# A nanobody against ribosomal protein bS20

The binder covers a compact patch on small ribosomal subunit protein bS20 from Candidatus Dojkabacteria. The patch consists of the end of one helix, the short turn after it and a stretch of the C-terminal helix. It is made largely of small side chains, with an aspartate on either side.

Target sequence: MANTTSAKKAVRVSERRRSVNTRVSNSFKQARKAVTDAISAGDVKTAKSSLPKAYSQIDMAAKKGVIHKNTASRYKSRLSAKVKSAEATA

Starting nanobody (VHH): QVQLQESGGGLVQAGGSLRLSCAASGSTSSIDTMGWYRQAPGKEREFVAAIFRAGSPYYADSVKGRFTISRDNAKNTVYLQMNSLKPEDTAVYYCAVRLTFNPDKAYWGQGTQVTVSS

Predicted structure:
Amino acid sequence: MANTTSAKKAVRVSERRRSVNTRVSNSFKQARKAVTDAISAGDVKTAKSSLPKAYSQIDMAAKKGVIHKNTASRYKSRLSAKVKSAEATA
Amino acid sequence: QVQLQESGGGLVQAGGSLRLSCAASGSTSSIDTMGWYRQAPGKEREFVAAIFRAGSPYYADSVKGRFTISRDNAKNTVYLQMNSLKPEDTAVYYCAVRLTFNPDKAYWGQGTQVTVSS
Repeated sequence: MANTTSAKKAVRVSERRRSVNTRVSNSFKQARKAVTDAISAGDVKTAKSSLPKAYSQIDMAAKKGVIHKNTASRYKSRLSAKVKSAEATA
Repeated sequence: QVQLQESGGGLVQAGGSLRLSCAASGSTSSIDTMGWYRQAPGKEREFVAAIFRAGSPYYADSVKGRFTISRDNAKNTVYLQMNSLKPEDTAVYYCAVRLTFNPDKAYWGQGTQVTVSS
């Protein structure tokens, strides 16, 4: 290995990245769940108001590489469609 | 196909308690979600609480900690225990159910009046 200084830096960077990815992953999952739980309960108003935060967290997860951008697009499209459907029949 | 009968409304002083019941009859085998909404004079109907068949409750923020929802699947009945009532809880309370195969459509009861005096 180059030296112990380079190895210690590499470990510190890897640990920091893992911590950030875990927070980003939890945040987008929680934001999605807030929307889907509200829809399932029949709380359309909360579902609508929770949608912008869910979009923001899904986009952040894609930006940080936690999910693929195609996955992020699919998640946002499906959430929007579910909220629109719930709104139309509420 | 589904008929709902609410009961338990009435007049109560602020800080008091009431328990609402709603019994479902008819084609009840596919009921998934049972819940409560309320409508005060001059306001839109608003969500209060729901409970899923598996027993998980879901509450509006304005009632968390004060109201408890429960259900008896064998009787197709949902209950709303309302504690620490406030004048702003005054409304007609409607029972609603949603079916597994069409969760966007709700069946509604006729409503029961809850009046909280200061």

Residues are numbered sequentially along each chain, without an antibody numbering scheme. All structures and outcomes here are model predictions, so experiments could show something different.

At the outset, the binder's CDR2 lies over target residues Asp37 to Asp43. Framework residues Tyr37 and Phe47 meet the turn at target Gly42, and CDR3 reaches target Ser85 and Thr89. Each mutant is made from the best design so far, called the reference, and compared with it.

## The helix end and turn: CDR2 and position 98

According to the structural model, F52S decreases binding. The binder's Phe52, in CDR2, rests on target Ser40 and Ala41, whereas the serine mutant cannot be placed reliably. A small polar side chain probably leaves this surface uncovered.

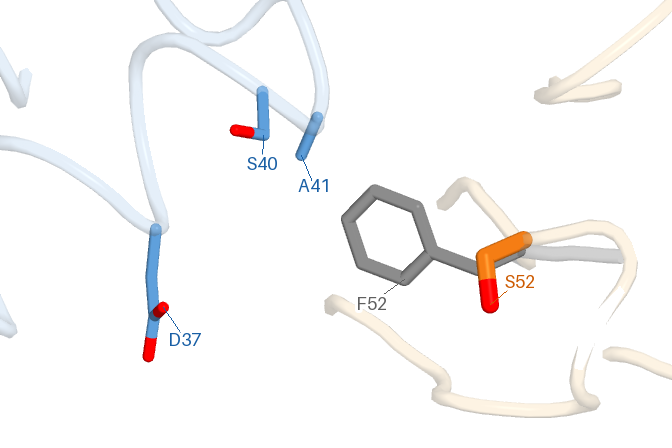
F52S overlaid on the reference pose near target Asp37, Ser40 and Ala41, with the old side chain gray, the new one orange and target residues blue. Dashes in these pictures mark polar contacts in a single prediction; the text goes by what most predictions agree on, which may be fewer bonds.

Following R98Y, the target is predicted to be bound far more weakly. Arg98, in the binder's CDR3, only grazes target Ala41 and Gly42, yet the tyrosine mutant has no dependable pose. So light a contact does not explain the size of the loss.

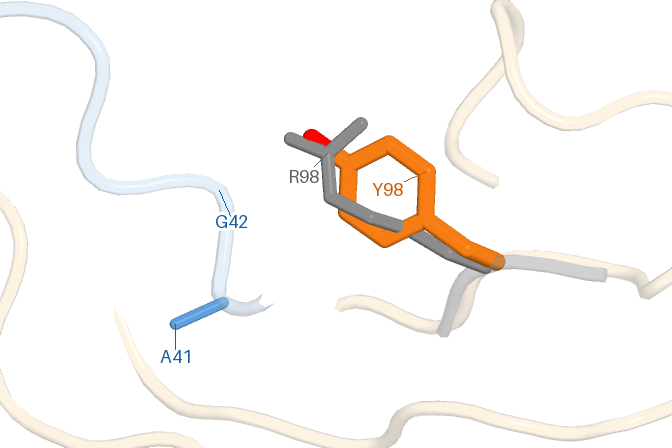
R98Y overlaid on the reference pose near target Ala41 and Gly42.

F52V yields a binder expected to grip less firmly than the reference, and its position on the target is uncertain. Valine is nonpolar, but it is short and may not reach across target Ser40 and Ala41 as the ring does.

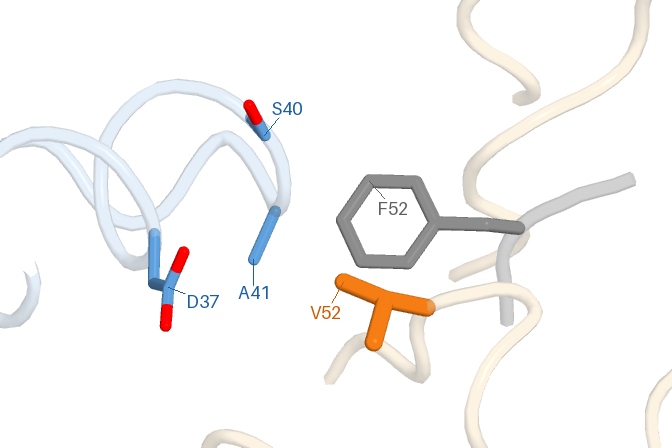
F52V beside target Asp37, Ser40 and Ala41.

For R98T, predicted binding deteriorates sharply, with no clear placement near target Ala41 and Gly42. A small residue thus serves no better than an aromatic one. Arginine may supply reach or charge, or help to shape CDR3.

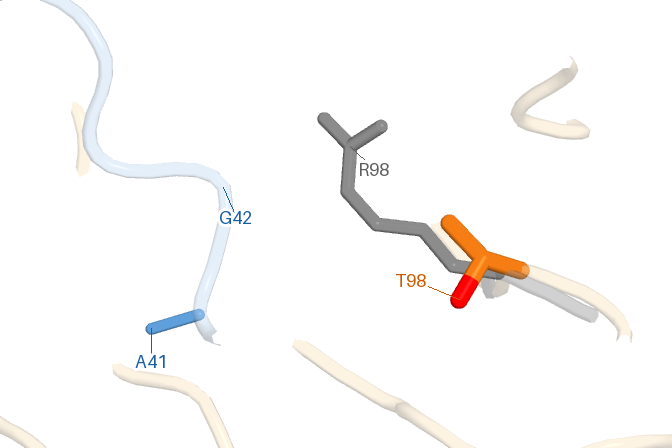
R98T overlaid on the reference pose near target Ala41 and Gly42.

Y58R+R98Q renders the binder much less potent in the model, and no trustworthy pose emerges. In the reference, CDR2's Tyr58 lies against target Asp37, Ala38, Ala41 and Asp43 and hydrogen-bonds to Asp43. Arginine could in principle pair with these aspartates, but any benefit is hidden in a mutant that also gives up Arg98.

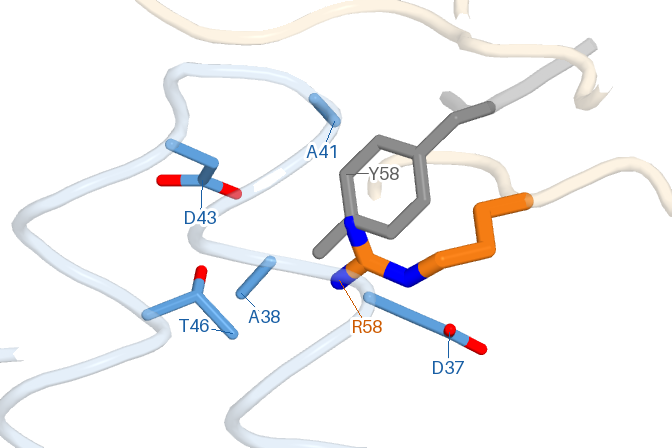
Y58R among target Asp37, Ala38, Ala41 and Asp43.

Computed binding by the Y58K+R98H mutant trails the reference by a wide margin, again without a settled pose. Lysine offers the target's aspartates a positive charge but lacks the ring's flat face. Losing Arg98 could account for the result by itself, so the effect of Lys58 is unknown. The starting design remains the reference.

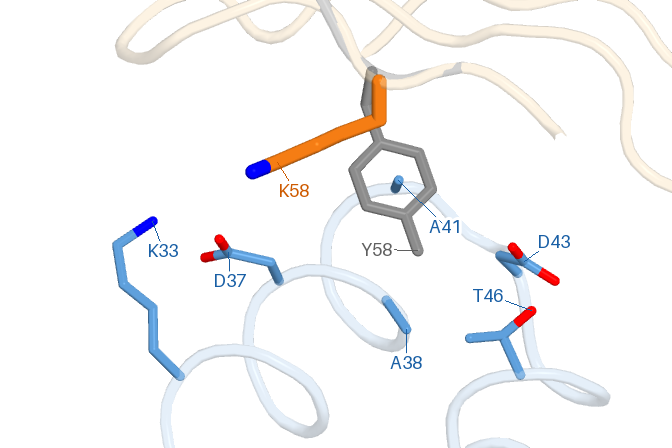
Y58K overlaid on the reference pose near target Asp37, Ala38, Ala41 and Asp43.

## The C-terminal helix: CDR3

According to the model, D104T increases binding. The binder's Asp104 hydrogen-bonds to target Ser85 and touches Thr89, with which it also forms a backbone hydrogen bond. Threonine keeps that backbone bond and trades the Ser85 bond for one to Thr89, while settling against Ala86. Its methyl and hydroxyl groups plausibly suit this partly nonpolar helix face. The mutant becomes the reference.

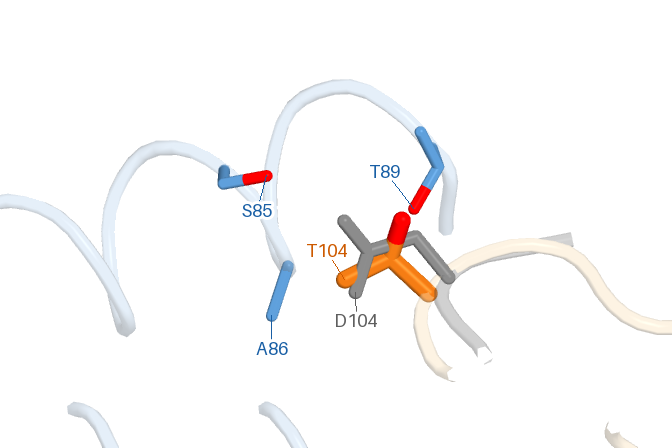
D104T beside target Ser85, Ala86 and Thr89.

Following T104L, the target is predicted to be bound about as well as before. Leucine spreads over target Ser85, Ala86 and Thr89 and keeps the backbone bond, but cannot make threonine's side-chain bond. Elsewhere, binder Thr33 loses its hydrogen bond to the backbone of target Ser40, and Arg98 loses the packing it has on Gly42 in the reference. Gains and losses seem to cancel, and Thr104 stays.

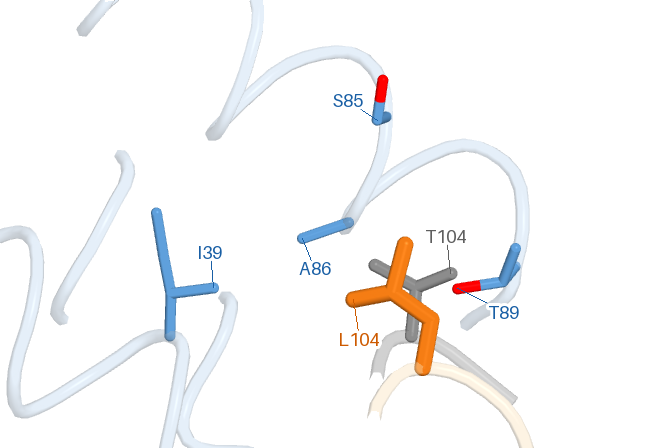
T104L with target Ile39, Ser85, Ala86 and Thr89.

## The surface around target Ala41

A50Y yields a binder expected to grip far less firmly. Ala50, in the binder's CDR2, sits directly on target Ala41, and with tyrosine the model finds no convincing arrangement. Two alanines in contact imply a narrow gap, which a ring would probably force open.

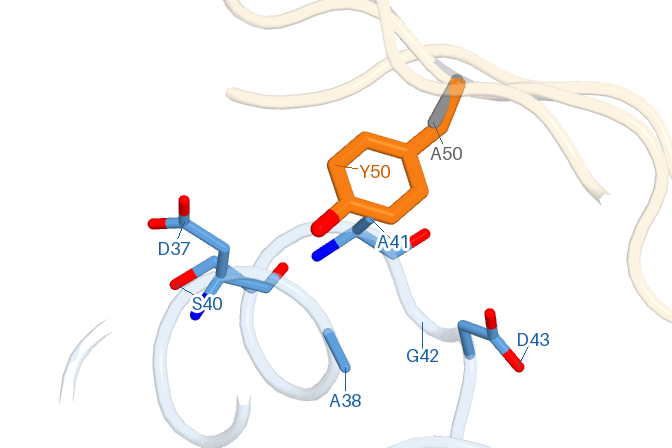
A50Y overlaid on the reference pose near target Ser40, Ala41 and Gly42.

With F52W+R98K, predicted binding falls steeply and the pose is unresolved. Tryptophan may be too bulky over target Ser40 and Ala41, or lysine may fail to reproduce arginine's fit on Gly42 despite having the same charge. This mutant cannot separate the two explanations.

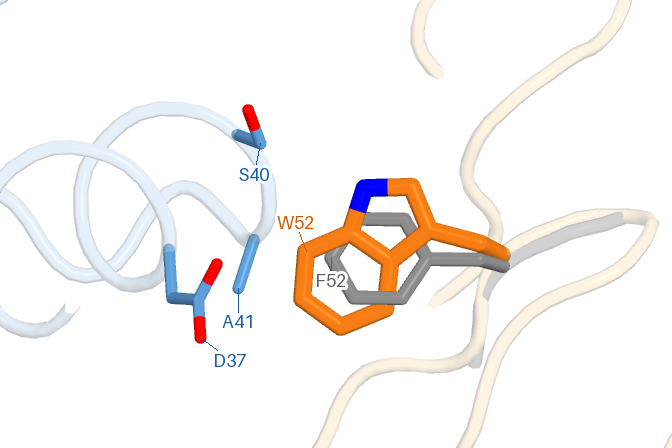
F52W overlaid on the reference pose near target Asp37, Ser40 and Ala41.

A50M+R98Q renders the binder much less potent in the model, leaving no reliable pose. Methionine may crowd target Ala41, while glutamine removes the charged group beside Gly42. Other single swaps at both positions are predicted to be damaging, so either could be responsible.

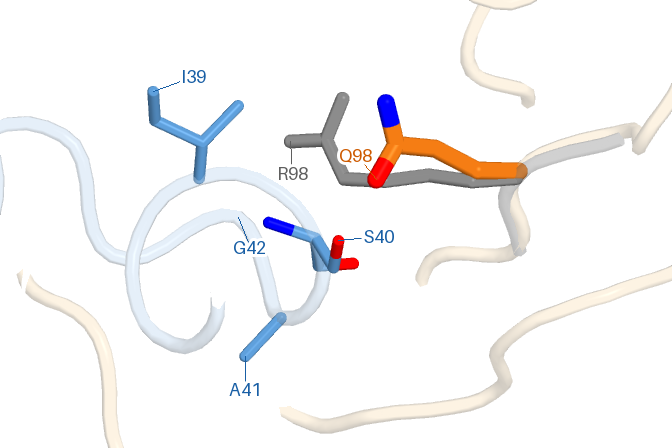
R98Q overlaid on the reference pose near target Ser40, Ala41 and Gly42.

Computed binding by the F52L+Y58F mutant surpasses that of the reference. Leu52 lies on target Asp37 and Ala41, where the ring lay on Ser40 and Ala41. Phe58 keeps tyrosine's packing partners but gives up the hydrogen bond to target Asp43, which therefore appears dispensable.

Other contacts shift too. Binder Thr33 now packs against target Ser40 and Ala41, framework Asp61 forms a salt bridge with target Lys45, and framework Phe47 leaves Ala41. The gain may come from this slightly different seating, and neither swap can be credited alone. Both are carried forward.

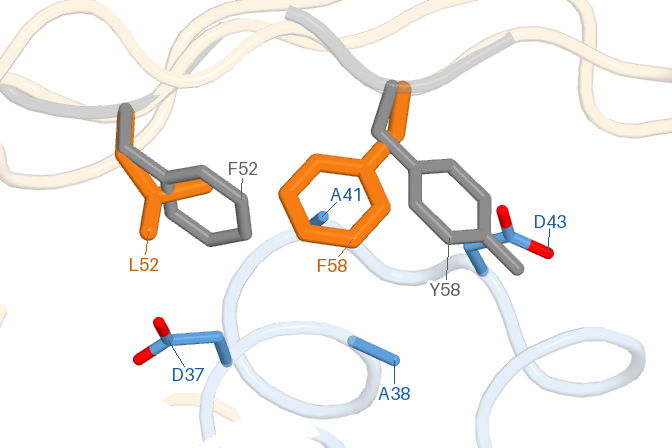
F52L+Y58F with target Asp37, Ala38, Ala41 and Asp43, the previous binder laid onto the new pose.

## The flank at target Asp37 and Ser40: CDR1 and CDR2

According to the model, T33I greatly decreases binding. Thr33, in the binder's CDR1, hydrogen-bonds to the backbone of target Ser40, and the isoleucine mutant has no well-defined pose. Backbone carbonyls at a helix end are often free to accept a hydrogen bond. Isoleucine has no donor to offer and adds bulk as well.

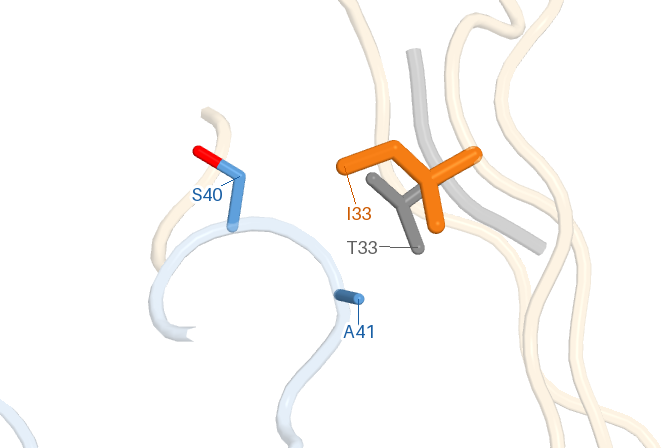
T33I beside target Ser40 and Ala41.

Following L52D, the target is predicted to be bound far more weakly, in no clear orientation. The swap removes nonpolar cover from target Ala41 and would put a negative charge beside target Asp37, where repulsion is likely.

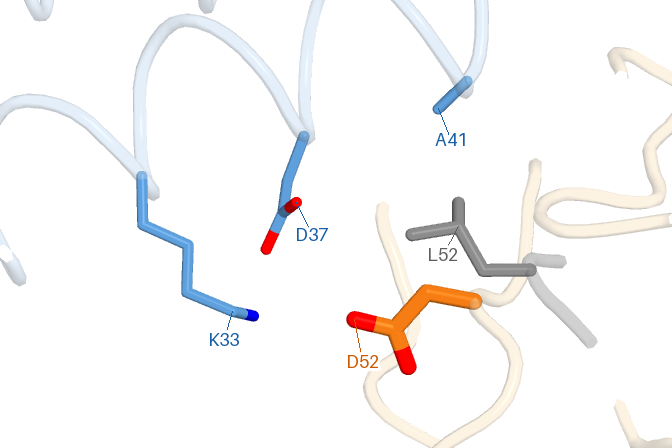
L52D near target Lys33, Asp37 and Ala41.

T33S yields a binder expected to grip more firmly. Serine keeps the hydrogen bond to the target's Ser40 backbone while shedding threonine's packing on Ser40 and Ala41, and Pro103 in CDR3 gains a contact with target Ile39. The hydroxyl seems to be the useful part, and dropping the methyl may let the loops settle closer. This mutant is the new reference.

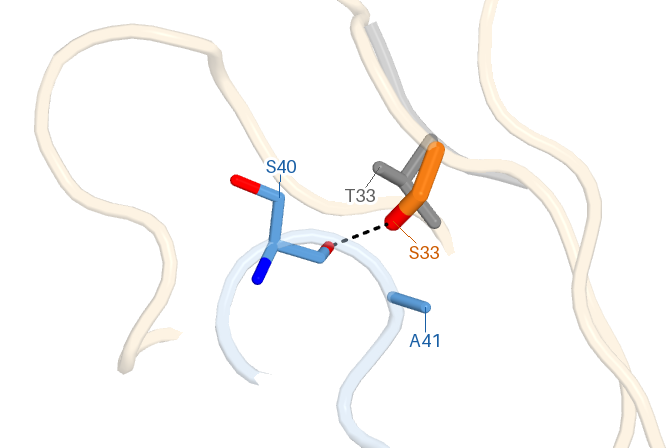
T33S beside target Ser40 and Ala41.

For S33R, predicted binding deteriorates severely, and the model cannot place the binder with confidence. Arginine can donate hydrogen bonds, but it is probably far too long for the space in which serine meets target Ser40. Ser33 is retained.

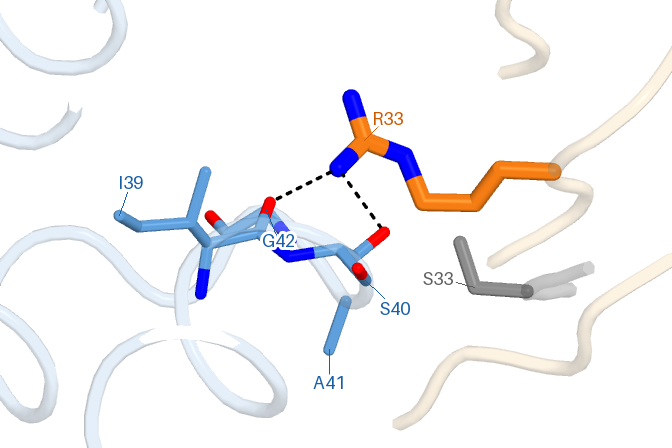
S33R near target Ile39, Ser40, Ala41 and Gly42.

## The rim: CDR1 and CDR3

D32S renders the binder neither more nor less potent in the model. Aspartate and serine at this CDR1 position both just brush target Ser40, so the charge seems to matter little. Binder Pro103 loses its contact with target Ile39 at no evident cost. The reference is unchanged.

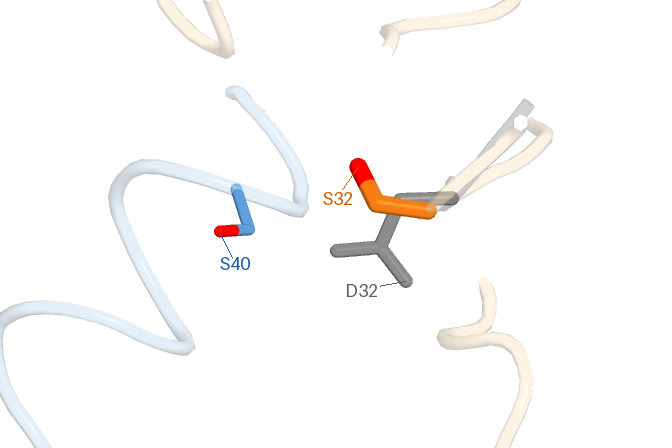
D32S near target Ser40.

Computed binding by the T28V+T104D mutant resembles that of the reference. Position 28, in CDR1, makes no lasting contact with the target as either residue. Asp104 regains its hydrogen bond to target Ser85 and touches Ser85 and Thr89, but loses threonine's Ala86 contact and the backbone bond to Thr89. Threonine's earlier advantage may depend on the surrounding design, or Val28 may offset its loss. Neither swap is kept.

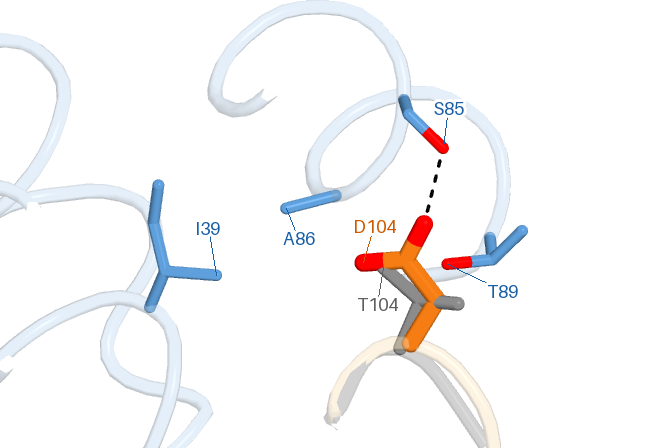
T104D with target Ile39, Ser85, Ala86 and Thr89.

## The assembled interface

The best design overall is T33S+F52L+Y58F+D104T. It is predicted to bind far better than the starting nanobody, although confidence in its modelled interface is only moderate.

Final sequence: QVQLQESGGGLVQAGGSLRLSCAASGSTSSIDSMGWYRQAPGKEREFVAAILRAGSPFYADSVKGRFTISRDNAKNTVYLQMNSLKPEDTAVYYCAVRLTFNPTKAYWGQGTQVTVSS

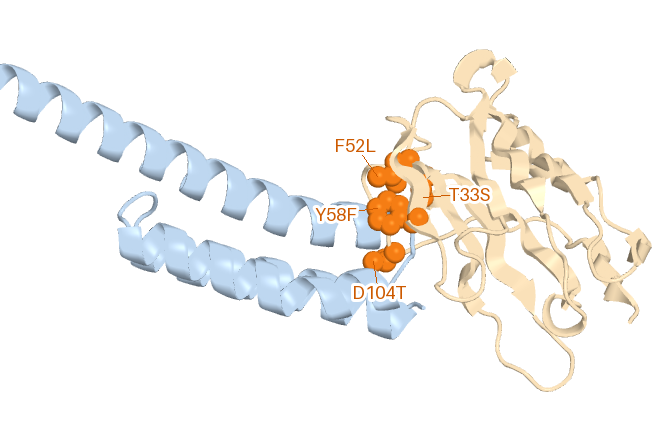
The whole final complex, with the target pale blue, the binder pale orange and the side chains that differ from the start as orange spheres.

## What this target wants

The predictions favor close, mostly nonpolar cover around target Ala41. On the binder, this means a small Ala50, with Leu52 and Phe58 as a pair spanning the helix end from target Asp37 to Asp43. They also favor hydrogen bonds to the target's backbone, from a small hydroxyl residue at 33, preferably serine, to Ser40 and from Tyr37 to Gly42.

Arg98 is best left on target Gly42, since every mutant lacking it is predicted to bind far worse. Binder Phe47 on the turn, Asp61 paired with target Lys45 and Pro103 on target Ile39 and Ser40 complete the modelled site, although these residues, like Tyr37, are never varied. Position 104 is more tolerant: threonine is a good fit for target Ala86 and Thr89, and leucine comes close.

The predictions argue against bulk at binder positions 33 and 50, and against short or acidic side chains at 52. They give no support for a positive charge at 58, though it is only tested alongside the loss of Arg98.